The binder covered a strand, the loop after it and a neighboring helix on a bacterial AMP-binding enzyme C-terminal domain-containing protein.

Target sequence: MIISGGENIYCAELENAIAEHPWVREVAVIGRPDERWGQVPVAVVAVAPEGGLSLRELTGFLTGRLASFKLPKDLVVLPGLPRNAGGKVDKGVLRAQDEASAPAPA

Starting binder: SRAEAQRRLNQELGDRQIEYLRALRARLRAARDEETRAGIRRHLRRVIRWFLAHLRIVGFTEFRPRFRREARRALQ

A model of the two together, with the target as the first chain:
């Protein structure tokens, strides 16, 4: 669960909606610390080899499916998501990668 | 063991990263317009930063020299 601007955002809701996009093979949603909102959602996806999904395209797809405050602030496209030995996506690693990789200003 | 399984998963992901960098390099070289090339380079830099962080975070630093070599080639 992500708390953004005092609102609860449930990662599974975003993940399920994002997974409906035909190019998305894997998805994980993480919270990113934000000075204005406390946290904002970041979508991390693995896509088909074409690799062409942008944040603008994803948010366009999600508009009308999710309330606007739930839309991801950023999209990270990777060839695959890190997993632990149990086969689950390792969100701890993803959050640390996000922190270390500080996104460029919009 | 769990440690060995985790190392194997890290190796497999690393191999996928290198294959992906090579594919993006091929697309970069084939692109005919500067806007497309700039977009591919921007994506490459992000993927590179994320995976270098991954290697550090999980302690899989023996893969780093190979990855850095491929990253340099992809951006040239």

Binder helix 1 lay along the target loop from P79 to A85. Binder helix 2 crossed the target strand from D74 to L78 and the target helix from V93 to S101. All structures and effects on binding were computed with a model, and none was measured. Each mutant was made from the best design so far, called the parent sequence.

## Mutant 1

Q6L/L9F/R16V was predicted to impair binding severely. Q6 had hydrogen-bonded to the backbone of target R83 and A85, which a leucine side chain cannot do, while L9 and R16 had only grazed that loop. The mutant could not be placed reliably, and no single edit could be blamed.

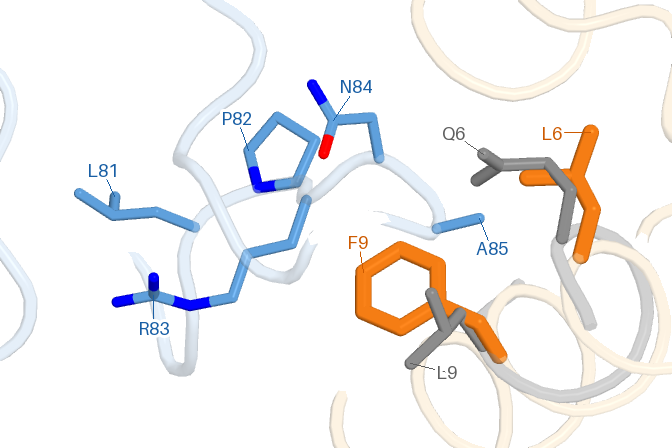
Q6L and L9F overlaid on the parent pose near target R83, N84 and A85, with old side chains gray, new ones orange and target residues blue. The close-ups each come from a single predicted structure, whose polar contacts are dashed; a bond that most other predictions lack is treated as absent in the text.

## Mutant 2

Predicted affinity decreased with Y20M/A53I. Both positions kept their partners, target P79 and Q97 respectively, but H43 lost target V77 and R46 lost its salt bridge to target D74. A looser hold on the strand may explain the decline.

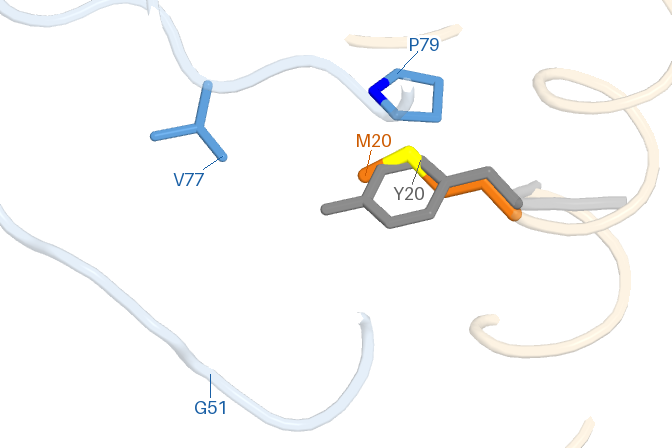
Y20M beside target G51, V77 and P79.

## Mutant 3

Q17R/V47I was predicted to be tolerated, without gain, and was not kept. On helix 2, the larger I47 reached target L78, while on helix 1, R17 largely gave up target P79. These changes may have offset each other.

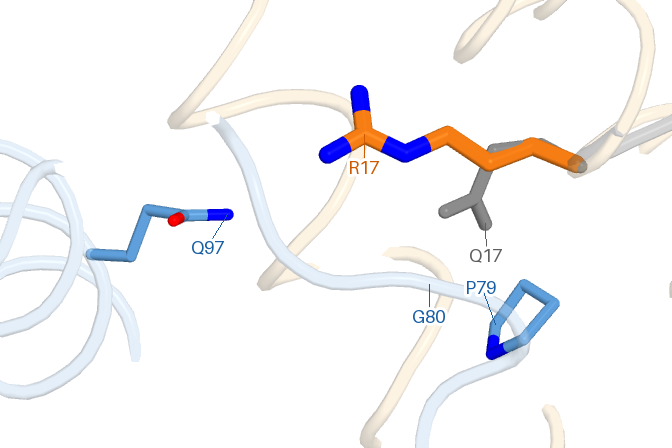
Q17R near target P79, G80 and Q97.

## Mutant 4

L13G/R46K/A53R was predicted to be highly damaging, and no dependable binding mode emerged. Glycine removed the side chain that had covered target G80 and P82, and may have destabilized helix 1. The other edits disturbed positions facing target D74 and Q97, so the cause remained unresolved.

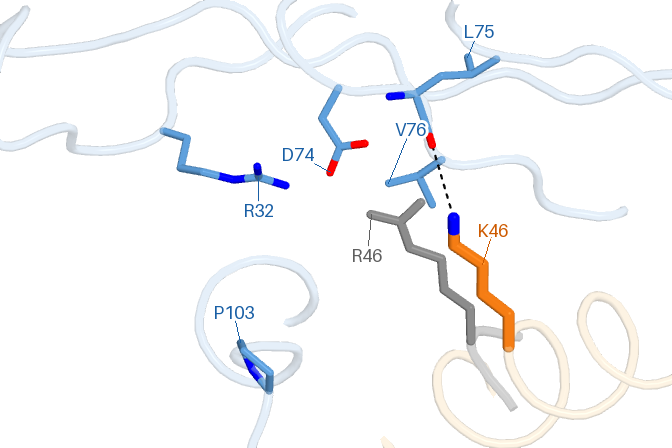
R46K near target R32, D74 and L75.

## Mutant 5

R46H/R49P/I57E, all in helix 2, lowered predicted affinity. H46 still touched target V76 but lacked arginine's salt bridge to target D74 and hydrogen bond to the L75 backbone. P49 may have strained the helix, and E57 set a charge against nonpolar target V93 and A96.

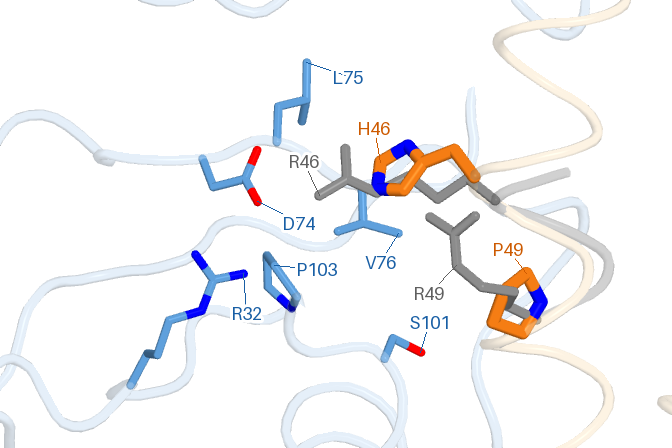
R46H and R49P with target D74, L75, V76 and S101.

## Mutant 6

R2P/Q17D was predicted to improve binding and became the parent sequence. P2 only brushed target A85, as arginine had, and D17 made less contact with target P79 than glutamine, so their own contacts did not explain the gain. Elsewhere, R49 gained a hydrogen bond to the target S101 backbone, F51 met target P79 and R27 settled against target E50.

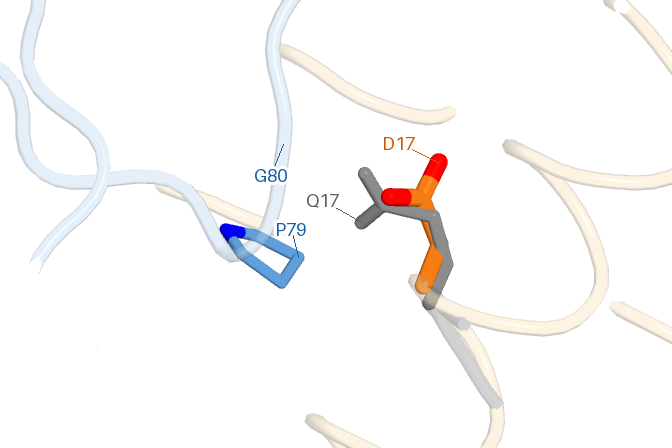
Q17D beside target P79 and G80.

## Mutant 7

With H43N, predicted affinity fell sharply. The histidine in helix 2 had rested against V77 on the target strand, and the smaller asparagine scarcely reached it. The ring probably provided useful cover for this nonpolar side chain.

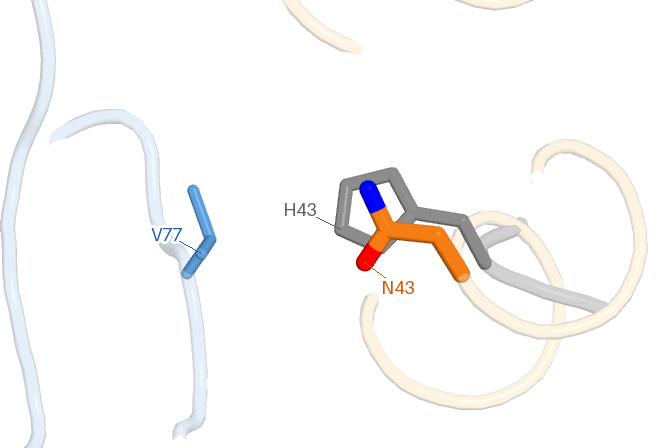
H43N next to target V77.

## Mutant 8

R16D/Y20T/I57M was predicted to impair binding greatly, leaving no credible complex. In the parent sequence, R16 formed a salt bridge with target E26, Y20 lay against target E50 and P79, and I57 met the target helix. Aspartate could repel that glutamate at position 26, and threonine offers much less surface than tyrosine.

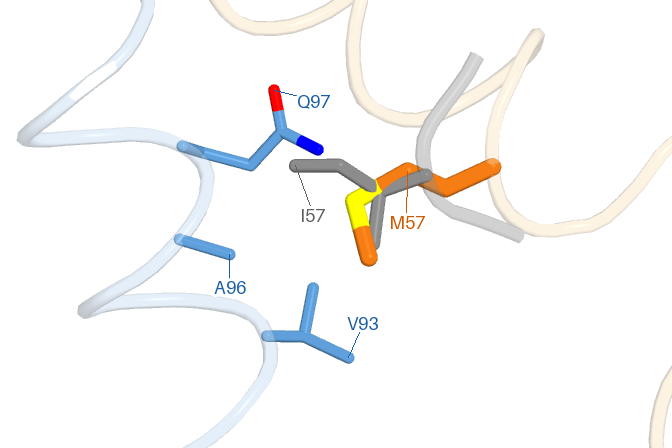
I57M with target V93, A96 and Q97.

## Mutant 9

A large drop in predicted affinity followed R16H/Y20V, and the binder's placement became uncertain. Both original residues had contacted target P79 from helix 1. Their shorter replacements probably struggled to span the gap to it and to target E26 and E50.

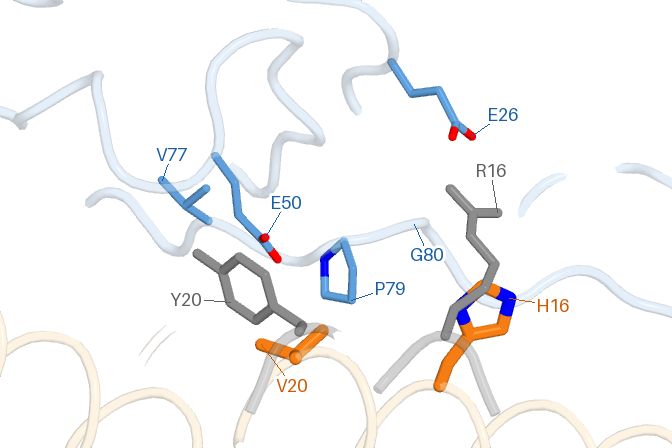
R16H and Y20V near target E26, E50 and P79.

## Mutant 10

R16A was predicted to be damaging. Alanine lost both the salt bridge to target E26 and the hydrogen bond to the target P79 backbone. This lone edit suggested that position 16 needed a side chain long enough to engage the target.

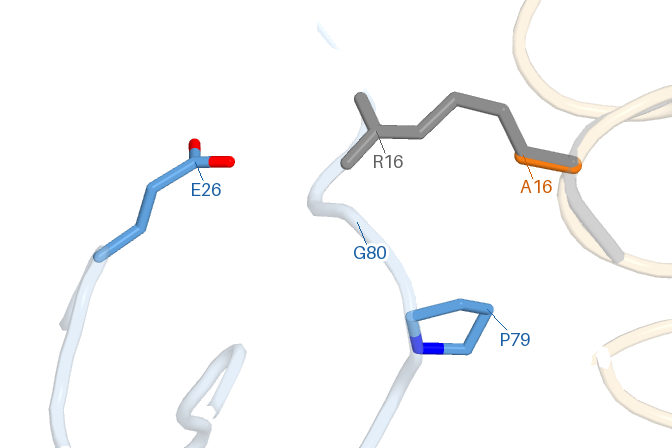
R16A with target E26, P79 and G80.

## Mutant 11

R46P decreased predicted affinity. The links to target D74 and L75 disappeared, as did contacts from nearby binder residues H43 and R49, perhaps because proline distorted helix 2. Any relief from removing a positive charge near target R32 was apparently too small to compensate.

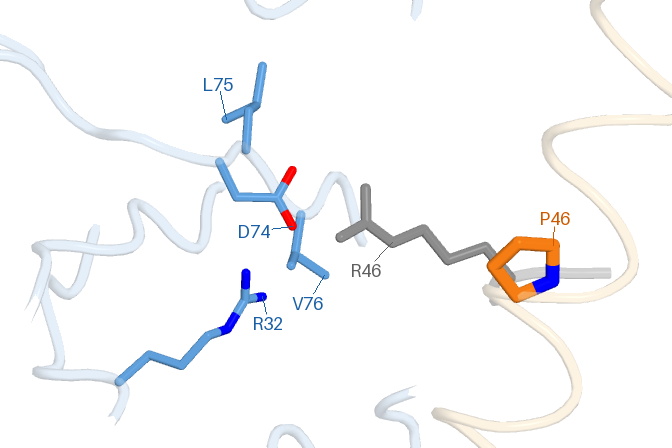
R46P facing target R32, D74, L75 and V76.

## Mutant 12

H54Y was predicted to be advantageous and was carried forward. Histidine had leaned on target Q97, whereas tyrosine also reached target P82 and V93. The larger ring seemed to bridge the target's loop and helix, outweighing the loss of R27's contacts with target E50.

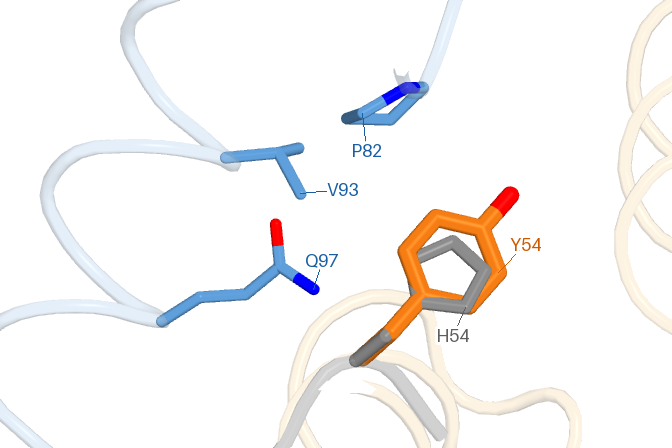
H54Y among target P82, V93 and Q97.

## Mutant 13

Predicted affinity dropped steeply for R16F/Y20F/H43V, which had no trustworthy modelled arrangement. The edits removed the charge paired with target E26, the hydroxyl of Y20 and the ring lying on target V77. The last loss echoed H43N, although its share could not be separated.

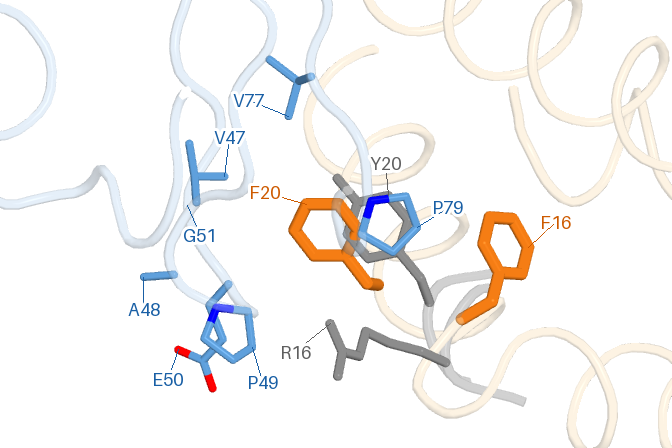
R16F and Y20F near target E50, V77 and P79.

## Mutant 14

L13Y/Y20L/R49E was predicted to be very damaging. Y13 gained a hydrogen bond to the target L81 backbone, L20 added contacts with target E50 and L78, and E49 stayed peripheral. However, Q6 lost its backbone bonds to target R83 and A85, and R16 lost its salt bridge, suggesting that helix 1 had shifted unfavorably.

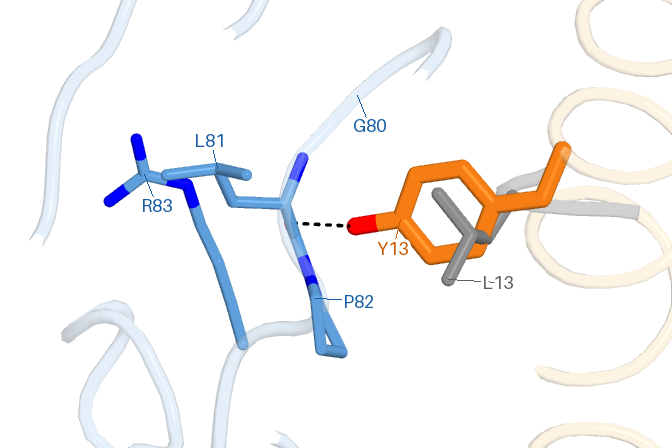
L13Y along target G80, L81, P82 and R83.

## Mutant 15

L9K/L13M/V47E strongly impaired predicted binding, and the binder found no reliable position. L9 had touched target N84, L13 had covered target G80 and P82, and V47 had sat near target V77 and P79. Putting charges in place of two nonpolar side chains may have disrupted the interface or the binder's own fold.

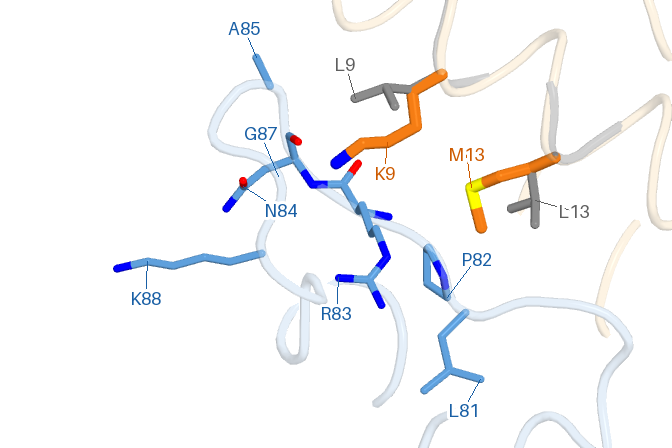
L9K and L13M overlaid on the parent pose near target P82, R83 and N84.

## Mutant 16

Predicted affinity increased with D17Y/T61D/R64S, which became the parent sequence. Y17 kept contact with target P79 and added a hydrogen bond to target Q97. Binder loop positions 61 and 64 made no lasting target contact before or after. Tyrosine therefore offered a plausible explanation, though it was not tested alone.

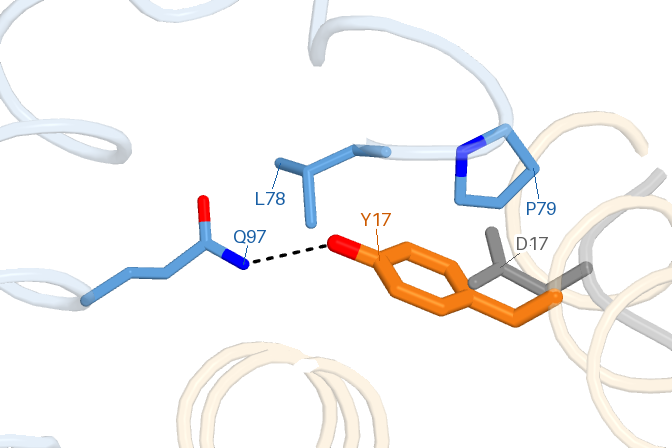
D17Y with target L78, P79 and Q97.

## Mutant 17

R16L/Y54F left predicted affinity essentially unchanged and was not adopted. L16 lost the salt bridge to target E26 but still lay against target P79, while F54 made only faint contact with target V93 and Q97. Set beside R16A, this hinted that packing at position 16 could suffice without the charge.

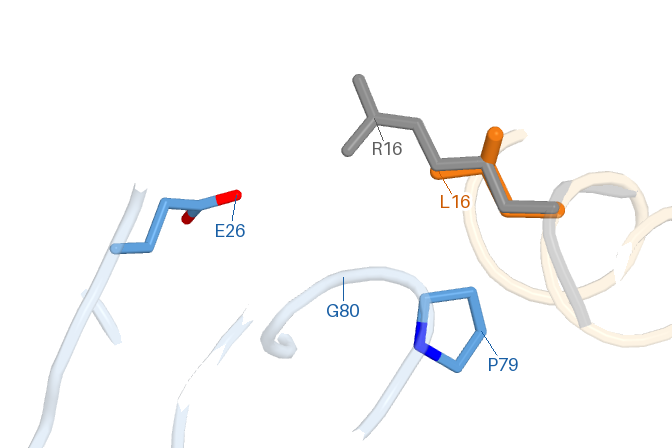
R16L near target E26, P79 and G80.

## Mutant 18

L13F was predicted to impair binding. Phenylalanine retained target G80 and P82 and added L81, so no lost contact accounted for the result. The rigid ring may have fitted this loop less well than leucine.

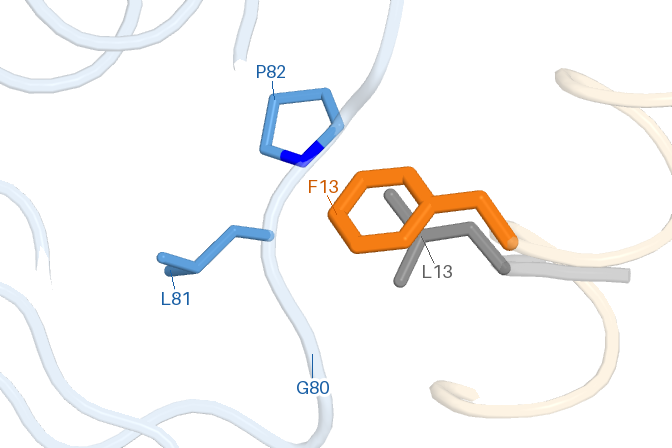
L13F against target G80, L81 and P82.

## Mutant 19

L13K/Y20I/R56K caused a large decrease in predicted affinity and gave no convincing complex. R56 had made no persistent target contact. The likelier causes were a charge introduced beside target G80 and P82 and the loss of the ring against target E50 and P79.

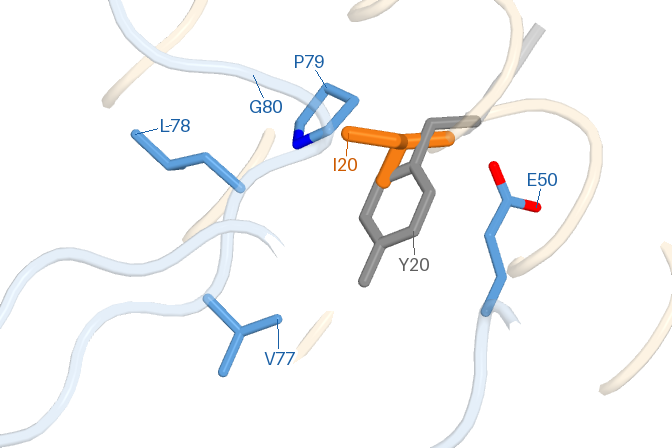
Y20I overlaid on the parent pose near target E50, V77 and P79.

## Final design

Mutant 16 was the best design overall, with predicted binding far better than at the start. Relative to the starting binder, it carried R2P/Q17Y/H54Y/T61D/R64S, and its interface was modelled with confidence.

Final binder: SPAEAQRRLNQELGDRYIEYLRALRARLRAARDEETRAGIRRHLRRVIRWFLAYLRIVGFDEFSPRFRREARRALQ

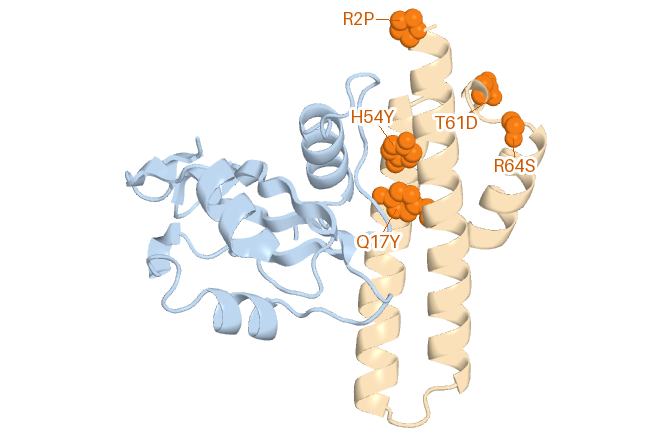
The final complex, with the target pale blue, the binder pale orange and side chains that differ from the start as orange spheres.

## What the target favored

On binder helix 1, the predictions favored a glutamine at 6 to bond with the backbone of target R83 and A85, a leucine at 13 over target G80 and P82, and a side chain at 16 long enough to reach target P79. Tyrosines at 17 and 20 also met that proline, although neither position was edited alone.

On helix 2, they favored histidine at 43 against target V77, arginine at 46 for target D74 and L75, and a large aromatic ring at 54 near target V93 and Q97. W50, which was never edited, spanned the target's strand and helix, and nonpolar I57 lay on that helix.

The predictions argued against small side chains at binder positions 16 and 43, aromatic rings at 13 and proline within helix 2. Charges at nonpolar interface positions and replacements of Y20 also fared poorly, though always alongside other edits.